Student: The target is an Actinomycetes protein of peptidase inhibitor family I36.

Target sequence: MASLAIPACASGWLCLWEDANGGGRRLIFQSEGWQSLVPYGFERKTSSWRNNQPCSDAAILGDGAGGVLNLGDCAYGASMGSWDNRAVDVGA

Starting nanobody: QVQLVESGGGLVQAGGSLRLSCAASGFTSDNVMFWWYRQAPGKEREWVAAIYILYNKIWYADSVKGRFTISRDNAKNTVYLQMNSLKPEDTAVYYCNVNIFDSSGLSTPYWGQGTQVTVSA

The two are predicted to dock like this:
Amino acid sequence: MASLAIPACASGWLCLWEDANGGGRRLIFQSEGWQSLVPYGFERKTSSWRNNQPCSDAAILGDGAGGVLNLGDCAYGASMGSWDNRAVDVGA
Amino acid sequence: QVQLVESGGGLVQAGGSLRLSCAASGFTSDNVMFWWYRQAPGKEREWVAAIYILYNKIWYADSVKGRFTISRDNAKNTVYLQMNSLKPEDTAVYYCNVNIFDSSGLSTPYWGQGTQVTVSA
């Protein structure tokens, strides 16, 4: 994988991207609730992420079938492996 | 080896209360997330409440917010769902789910057998 700059994601926000490496459309979240991605047309679209919320605030993605992914705090995922294009819900 | 055993379901009149329990075994990590889901006949399974044990972080579905409370026993792998002000539309099989996170944030979901809650008018 080529060395890439960490994509911009404002402090206090969770950022989800449609493509790997922070590419394509971006959604941002700072809400404390559990939210569906469907109203944004983003269900099963997420391929990269950056959690720039305060450290100690985990961000969780859900697949709608009881599976979840812990994105970790203060972290960036350039790709998502088995979770690529899978998430339908998010909890920031 | 992971096992979840739900209990506390039953028949109750509208406006009543029930307390569900989910006793978990087969793991020792607190980097885990418990969920309550429910499924009414002819409907898709839907989440109701969740707790992330390590961070003590809790979420509720809008349809139950203010009526249901998820909690845990500090000394045990047991989570609870206190259901107050029950309505006939809360009638469903309630399932406990646990996700145990590895160091990469990946998990495998585990499910209980479910417990029936029936709320009569």

Tutor: All the structures and outcomes here are computed, and none has been checked by experiment.

Student: Numbering each chain sequentially, what does alanine in place of the nanobody's Leu106 do?

Tutor: Predicted affinity falls. In CDR3, Leu106 rests against the target's Leu69, whereas alanine only grazes Val68 and Leu69. Losing that hydrophobic contact probably accounts for the drop.

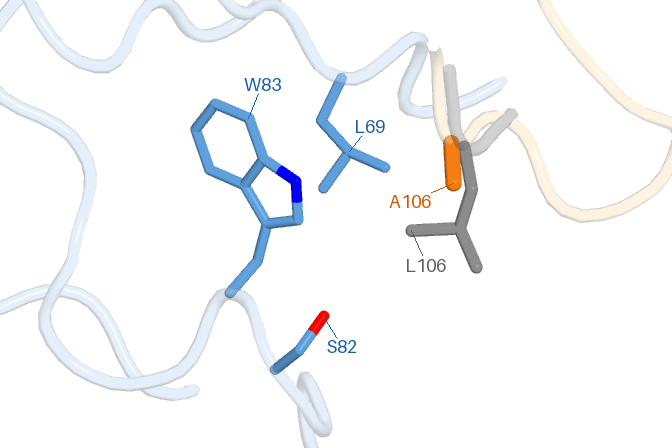
Alanine replaces Leu106 near the target's Leu69, with the old side chain gray, the new one orange and target residues blue. Dashes in these pictures mark polar contacts in a single prediction; the description keeps to bonds found in a majority of the models.

Student: And arginine in place of Tyr52, in CDR2?

Tutor: It underperforms the starting design in silico. Arginine keeps tyrosine's contact with the target's Ile60 and its hydrogen bond to Asn70, but no longer packs against Asn70. The binder's Leu106 and Trp111 also lose contacts, although its Lys57 gains a salt bridge. A flat ring seems to suit this surface better.

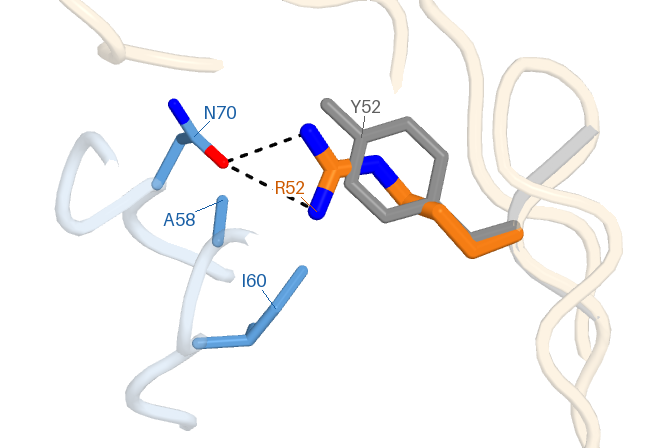
Arginine replaces Tyr52 near the target's Ala58, Ile60 and Asn70.

Student: What if arginine in place of Tyr52 comes with proline in place of Tyr55 and histidine in place of Gly105?

Tutor: The calculation strongly disfavors that, and gives no reliable binding arrangement. Originally, Tyr55 in CDR2 touches the target's Ala58, and Gly105 in CDR3 forms a backbone hydrogen bond with Asn70. Proline restricts a loop and histidine adds bulk, but the blame cannot be apportioned.

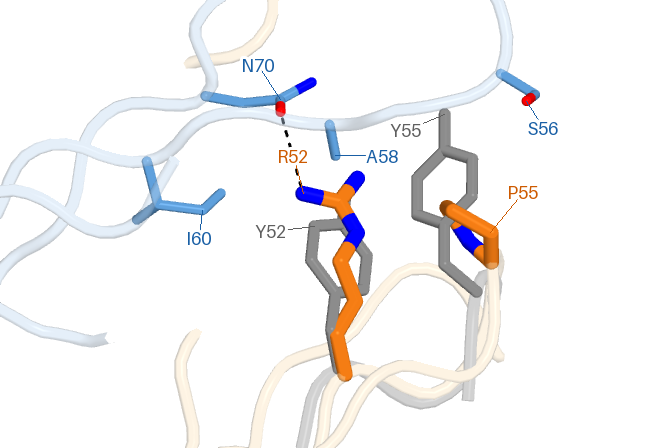
Arginine replaces Tyr52 and proline replaces Tyr55, beside the target's Ser56, Ala58, Ile60 and Asn70.

Student: How about leucine in place of Met33, in CDR1, and tyrosine in place of Phe101, in CDR3?

Tutor: Predicted affinity decreases sharply. Leucine touches the target's Ile60 as methionine does. Phe101 lies across the target's Val68, Leu69 and Asn70, and tyrosine loses Leu69. The binder's Trp35, Asn99 and Trp111 shed contacts too. The added hydroxyl may fit poorly, though neither mutation is tested alone.

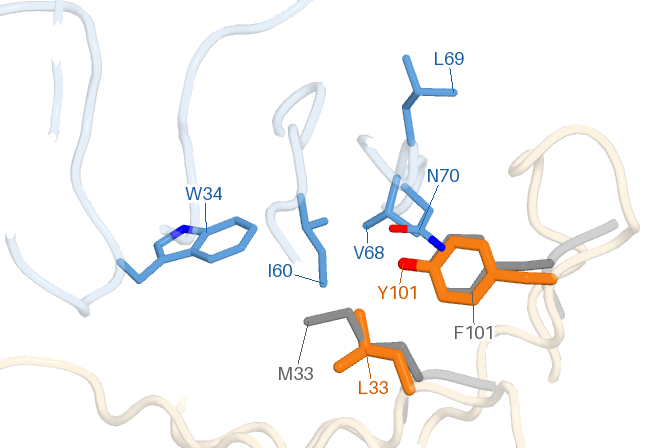
Leucine replaces Met33 and tyrosine replaces Phe101, near the target's Trp34, Ile60 and Val68 to Asn70.

Student: What about tyrosine in place of Trp35, glutamine in place of Trp59 and leucine in place of Phe101?

Tutor: The variant badly underperforms in silico, and its placement is uncertain. In the starting design, Trp35 in CDR1 meets the target's Trp34 and Val68, while Trp59 in CDR2 covers Gly33 and Trp34 and hydrogen-bonds to the Glu32 backbone. Shrinking three aromatic side chains together plausibly removes too much packing.

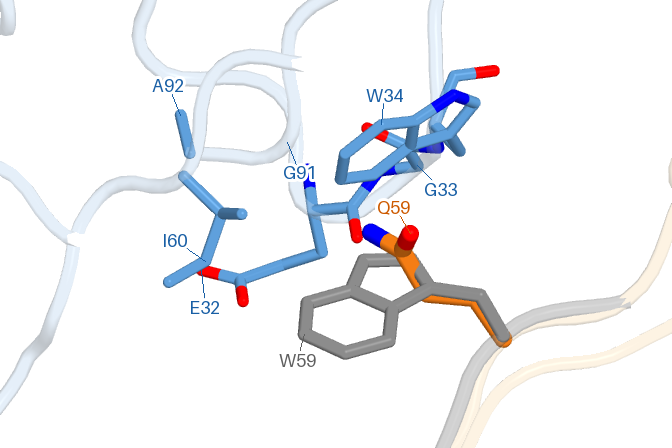
Glutamine replaces Trp59 near the target's Glu32, Gly33 and Trp34, with the variant laid onto the earlier design's pose.

Student: Suppose we put valine in place of Met33 and leucine in place of Tyr55.

Tutor: The calculation disfavors the pair. Leucine still touches the target's Ala58, but the short valine hardly reaches Ile60. The binder's Trp59 and Phe101 pick up Ile60, while its Tyr52 stops packing against Asn70. Position 33 may need more reach, though either mutation could be responsible.

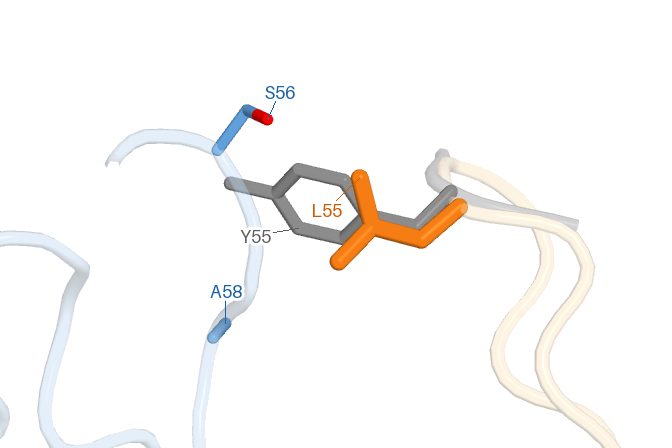
Leucine replaces Tyr55 beside the target's Ser56 and Ala58.

Student: What does methionine in place of Trp35 do?

Tutor: Predicted affinity rises, making this the current lead. Methionine gives up the target's Trp34, keeps Val68 and adds Gly66. The binder's Met33 now reaches Trp34, its Trp59 meets Ile60, and its Lys57 forms a salt bridge with Asp57. A flexible side chain may let these neighbors settle closer.

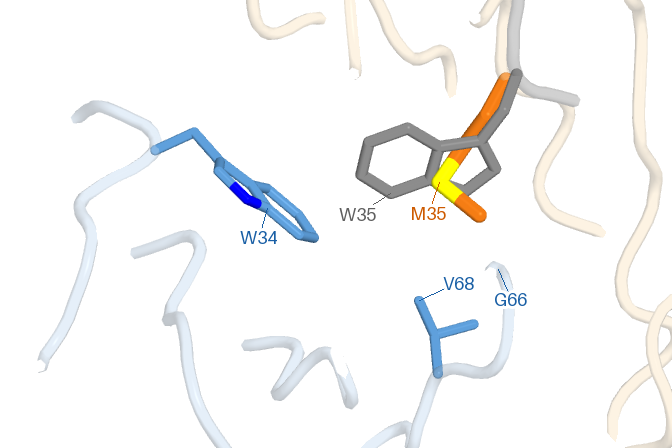
Methionine replaces Trp35 near the target's Trp34, Gly66 and Val68.

Student: Building on that, what about phenylalanine in place of Met33 and lysine in place of Tyr55?

Tutor: This outperforms the current lead in silico and replaces it. Phenylalanine touches the same target residues as methionine, Trp34, Ile60 and Val68, now with a broad, rigid ring. Lysine keeps the Ala58 contact and adds a salt bridge to the target's Asp73. The binder's Phe101 also gains Ile60. Both packing and charge pairing could contribute.

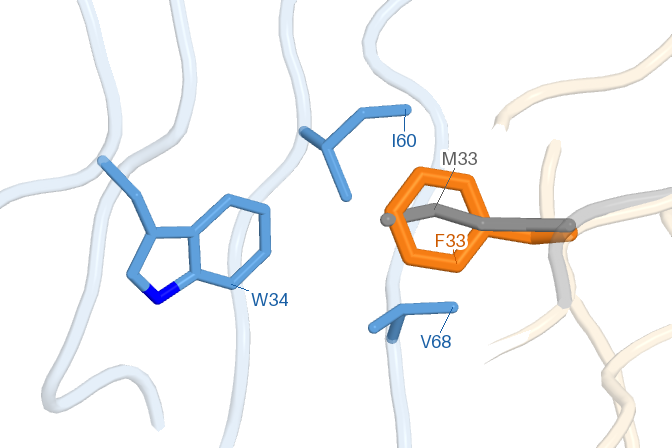
Phenylalanine replaces Met33 among the target's Trp34, Ile60 and Val68.

Student: And isoleucine in place of Trp59?

Tutor: Predicted affinity decreases. Here tryptophan spans the target's Gly33, Trp34, Ile60 and Gly91 and hydrogen-bonds to the Ala92 backbone. Isoleucine retains only Gly33 and Trp34, and the binder's Phe33 loses Trp34. The site apparently rewards a wide ring with a hydrogen-bond donor.

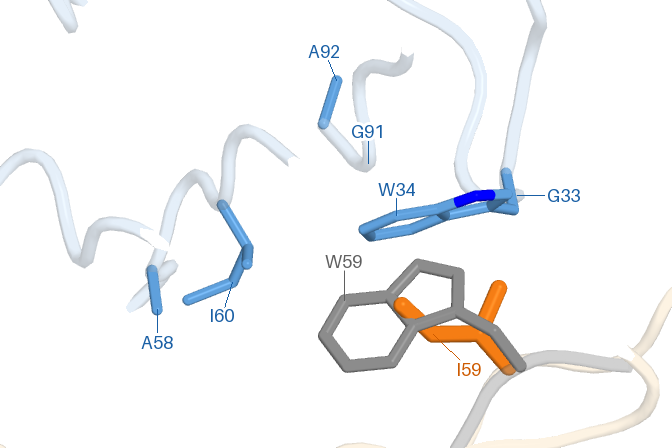
Isoleucine replaces Trp59 near the target's Gly33, Trp34, Ile60, Gly91 and Ala92.

Student: What happens with tyrosine in place of Lys55 and leucine in place of Phe101?

Tutor: That is disfavored by the calculation. Tyrosine cannot form the salt bridge to the target's Asp73, and leucine keeps Asn70 but lets go of Ile60, Val68 and Leu69. The binder's Pro109 also leaves Gly66 and Gly67, while its Asn99 gains contacts. Either mutation might explain the decline.

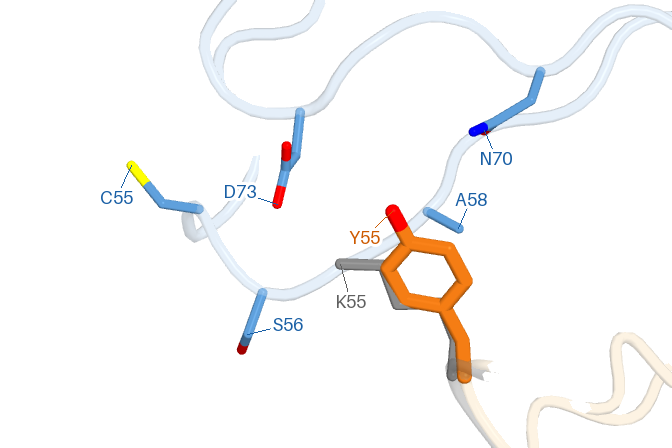
Tyrosine replaces Lys55 near the target's Ala58 and Asp73.

Student: Within CDR3, how about valine in place of Phe101, leucine in place of Gly105 and asparagine in place of Pro109?

Tutor: Predicted affinity falls steeply, with no dependable model of the complex. In the current lead, these positions follow the target from Gly66 to Asn70. Removing a ring, enlarging a glycine and freeing a proline could together reshape the loop, but that is conjecture.

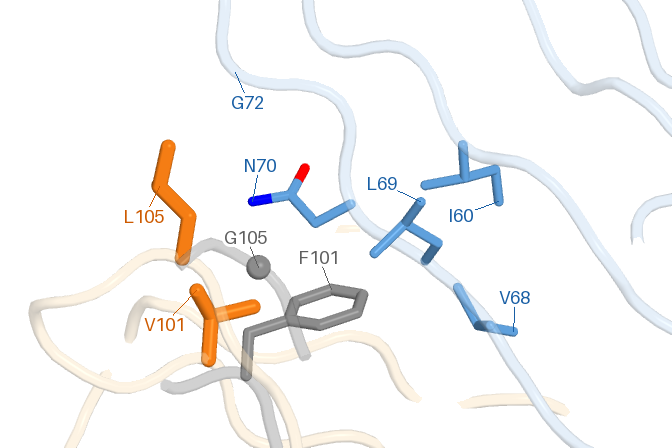
Valine replaces Phe101 and leucine replaces Gly105, near the target's Ile60 and Val68 to Asn70.

Student: What about tyrosine in place of Phe33, leucine in place of Phe101 and asparagine in place of Ser104?

Tutor: They underperform in silico by a wide margin. Tyrosine gains a hydrogen bond to the target's Asn70 but loses Trp34, and leucine again holds only Asn70. Ser104 in CDR3 merely brushes Leu69 and Asn70, and asparagine makes no lasting contact. The binder's Tyr52 also loses Ile60 and Asn70, perhaps displaced by the new hydroxyl.

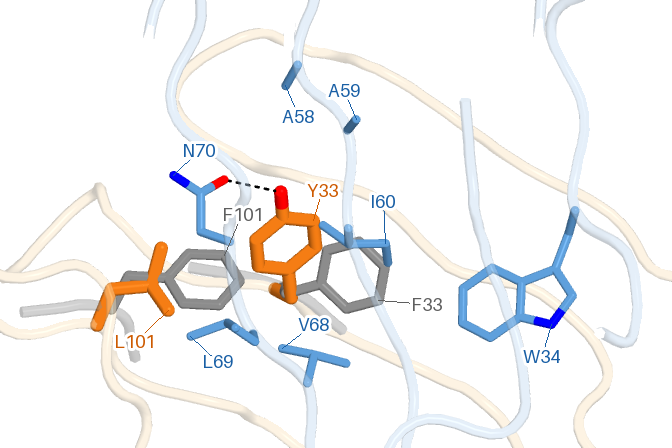
Tyrosine replaces Phe33 and leucine replaces Phe101, near the target's Trp34, Ile60, Val68 and Asn70.

Student: And threonine in place of Asn31, tryptophan in place of Met35 and valine in place of Leu106?

Tutor: Predicted affinity increases, and this becomes the current lead. Tryptophan keeps the target's Gly66 and Val68, regains Trp34 and hydrogen-bonds to the Gly66 backbone. The binder's Lys55 adds backbone hydrogen bonds to Cys55 and Asp57. Position 31, in CDR1, goes from skimming Asn70 to no stable contact, and valine scarcely meets Leu69.

Student: Doesn't that conflict with the earlier results at 35 and 106?

Tutor: It suggests that context matters. Tryptophan now has Phe33 nearby and makes a hydrogen bond it originally lacked, and gains elsewhere may offset the weaker Leu69 contact. No single mutation can take the credit.

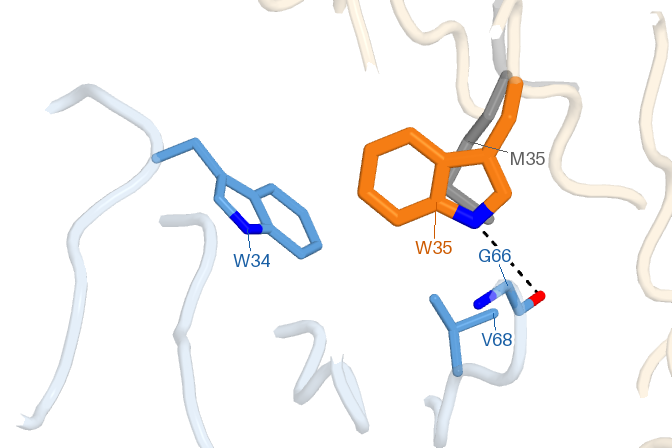
Tryptophan replaces Met35 beside the target's Trp34, Gly66 and Val68.

Student: What does alanine in place of Gly105 do?

Tutor: The calculation heavily disfavors it. The backbone hydrogen bond to the target's Asn70 survives, so the local contacts don't explain the drop. Farther away, the binder's Lys55 loses its backbone hydrogen bonds while its Lys57 gains contacts. Possibly the loop needs a shape that only glycine adopts easily.

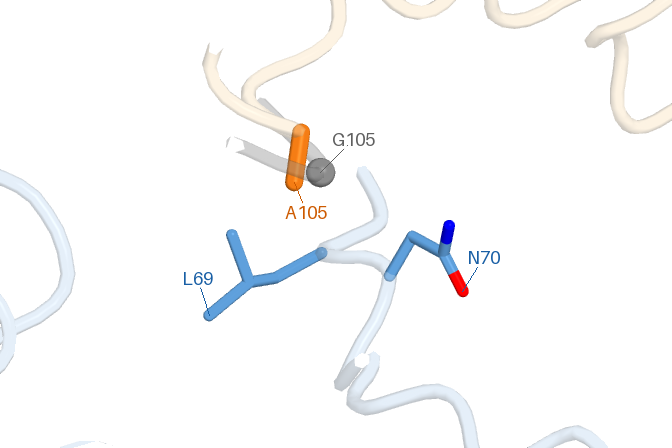
Alanine replaces Gly105 next to the target's Leu69 and Asn70.

Student: How about methionine in place of Phe33, aspartate in place of Phe101 and tryptophan in place of Ser107?

Tutor: Predicted affinity decreases greatly, and no trustworthy pose emerges. Both phenylalanines cover the target's Ile60 and Val68, where a charged aspartate would be costly to bury. Tryptophan also removes the hydroxyl from Ser107, a CDR3 residue that hydrogen-bonds to the Val68 backbone. Their separate effects are unknown.

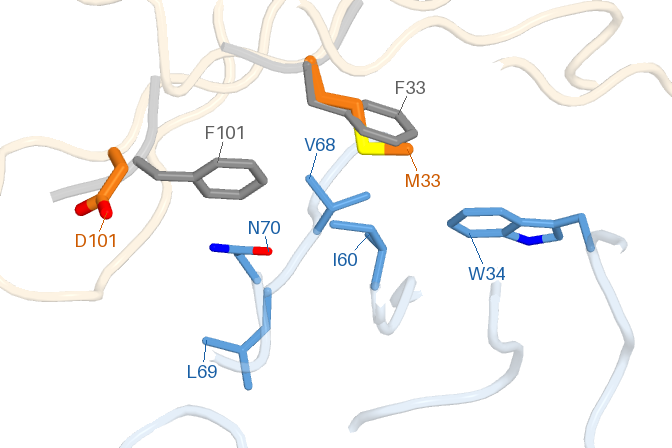
Methionine replaces Phe33 and aspartate replaces Phe101 near the target's Ile60 and Val68, with the variant laid onto the earlier design's pose.

Student: And arginine in place of both Lys55 and Gly105?

Tutor: It greatly underperforms the current lead in silico. Arg55 keeps the salt bridge to the target's Asp73 but loses the bonds to Cys55 and Asp57. Arg105 adds contacts with the target's Trp49, Asn70 and Leu71, yet the binder's Tyr52 stops packing on Ile60 and Asn70, and its Lys57 loses Glu32. The new contacts seem to come at the expense of established ones.

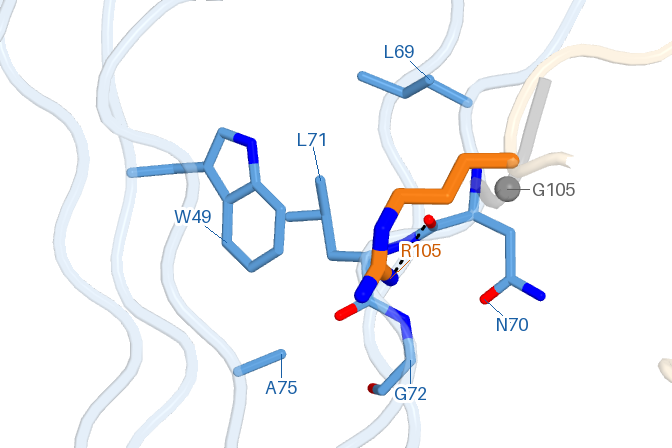
Arginine replaces Gly105 near the target's Trp49, Asn70 and Leu71.

Student: Which design is best overall, and what does this target want?

Tutor: The lead from the thirteenth trial, with Thr31, Phe33, Lys55 and Val106, and Trp35 restored. Its interface is modelled confidently, and its predicted affinity is far above the starting design's.

Final sequence: QVQLVESGGGLVQAGGSLRLSCAASGFTSDTVFFWWYRQAPGKEREWVAAIYILKNKIWYADSVKGRFTISRDNAKNTVYLQMNSLKPEDTAVYYCNVNIFDSSGVSTPYWGQGTQVTVSA

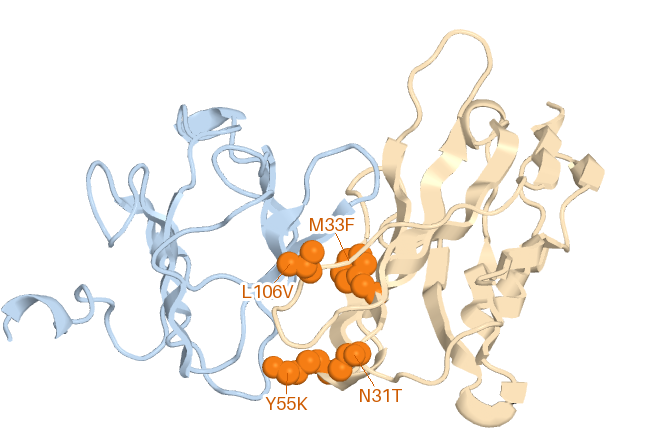
The final complex, with the target pale blue, the binder pale orange and side chains that differ from the start as orange spheres.

Tutor: The predictions favor aromatic packing over the target's Trp34, Ile60 and Val68 to Asn70, supplied by the binder's Phe33, Tyr52, Trp59 and Phe101, with tryptophan or methionine at 35 depending on context. They favor lysine at 55 facing the target's Asp73, while the binder's Lys57 pairs with Glu32. Its small polar Asn97, Asn99 and Ser107 hydrogen-bond to the target's backbone at Gly66 and Val68, though none is varied alone.

The calculations argue against arginine at 52, isoleucine at 59, alanine at 106 and, especially, giving up Gly105. Every variant replacing Phe101 is also disfavored, although always in company with other mutations.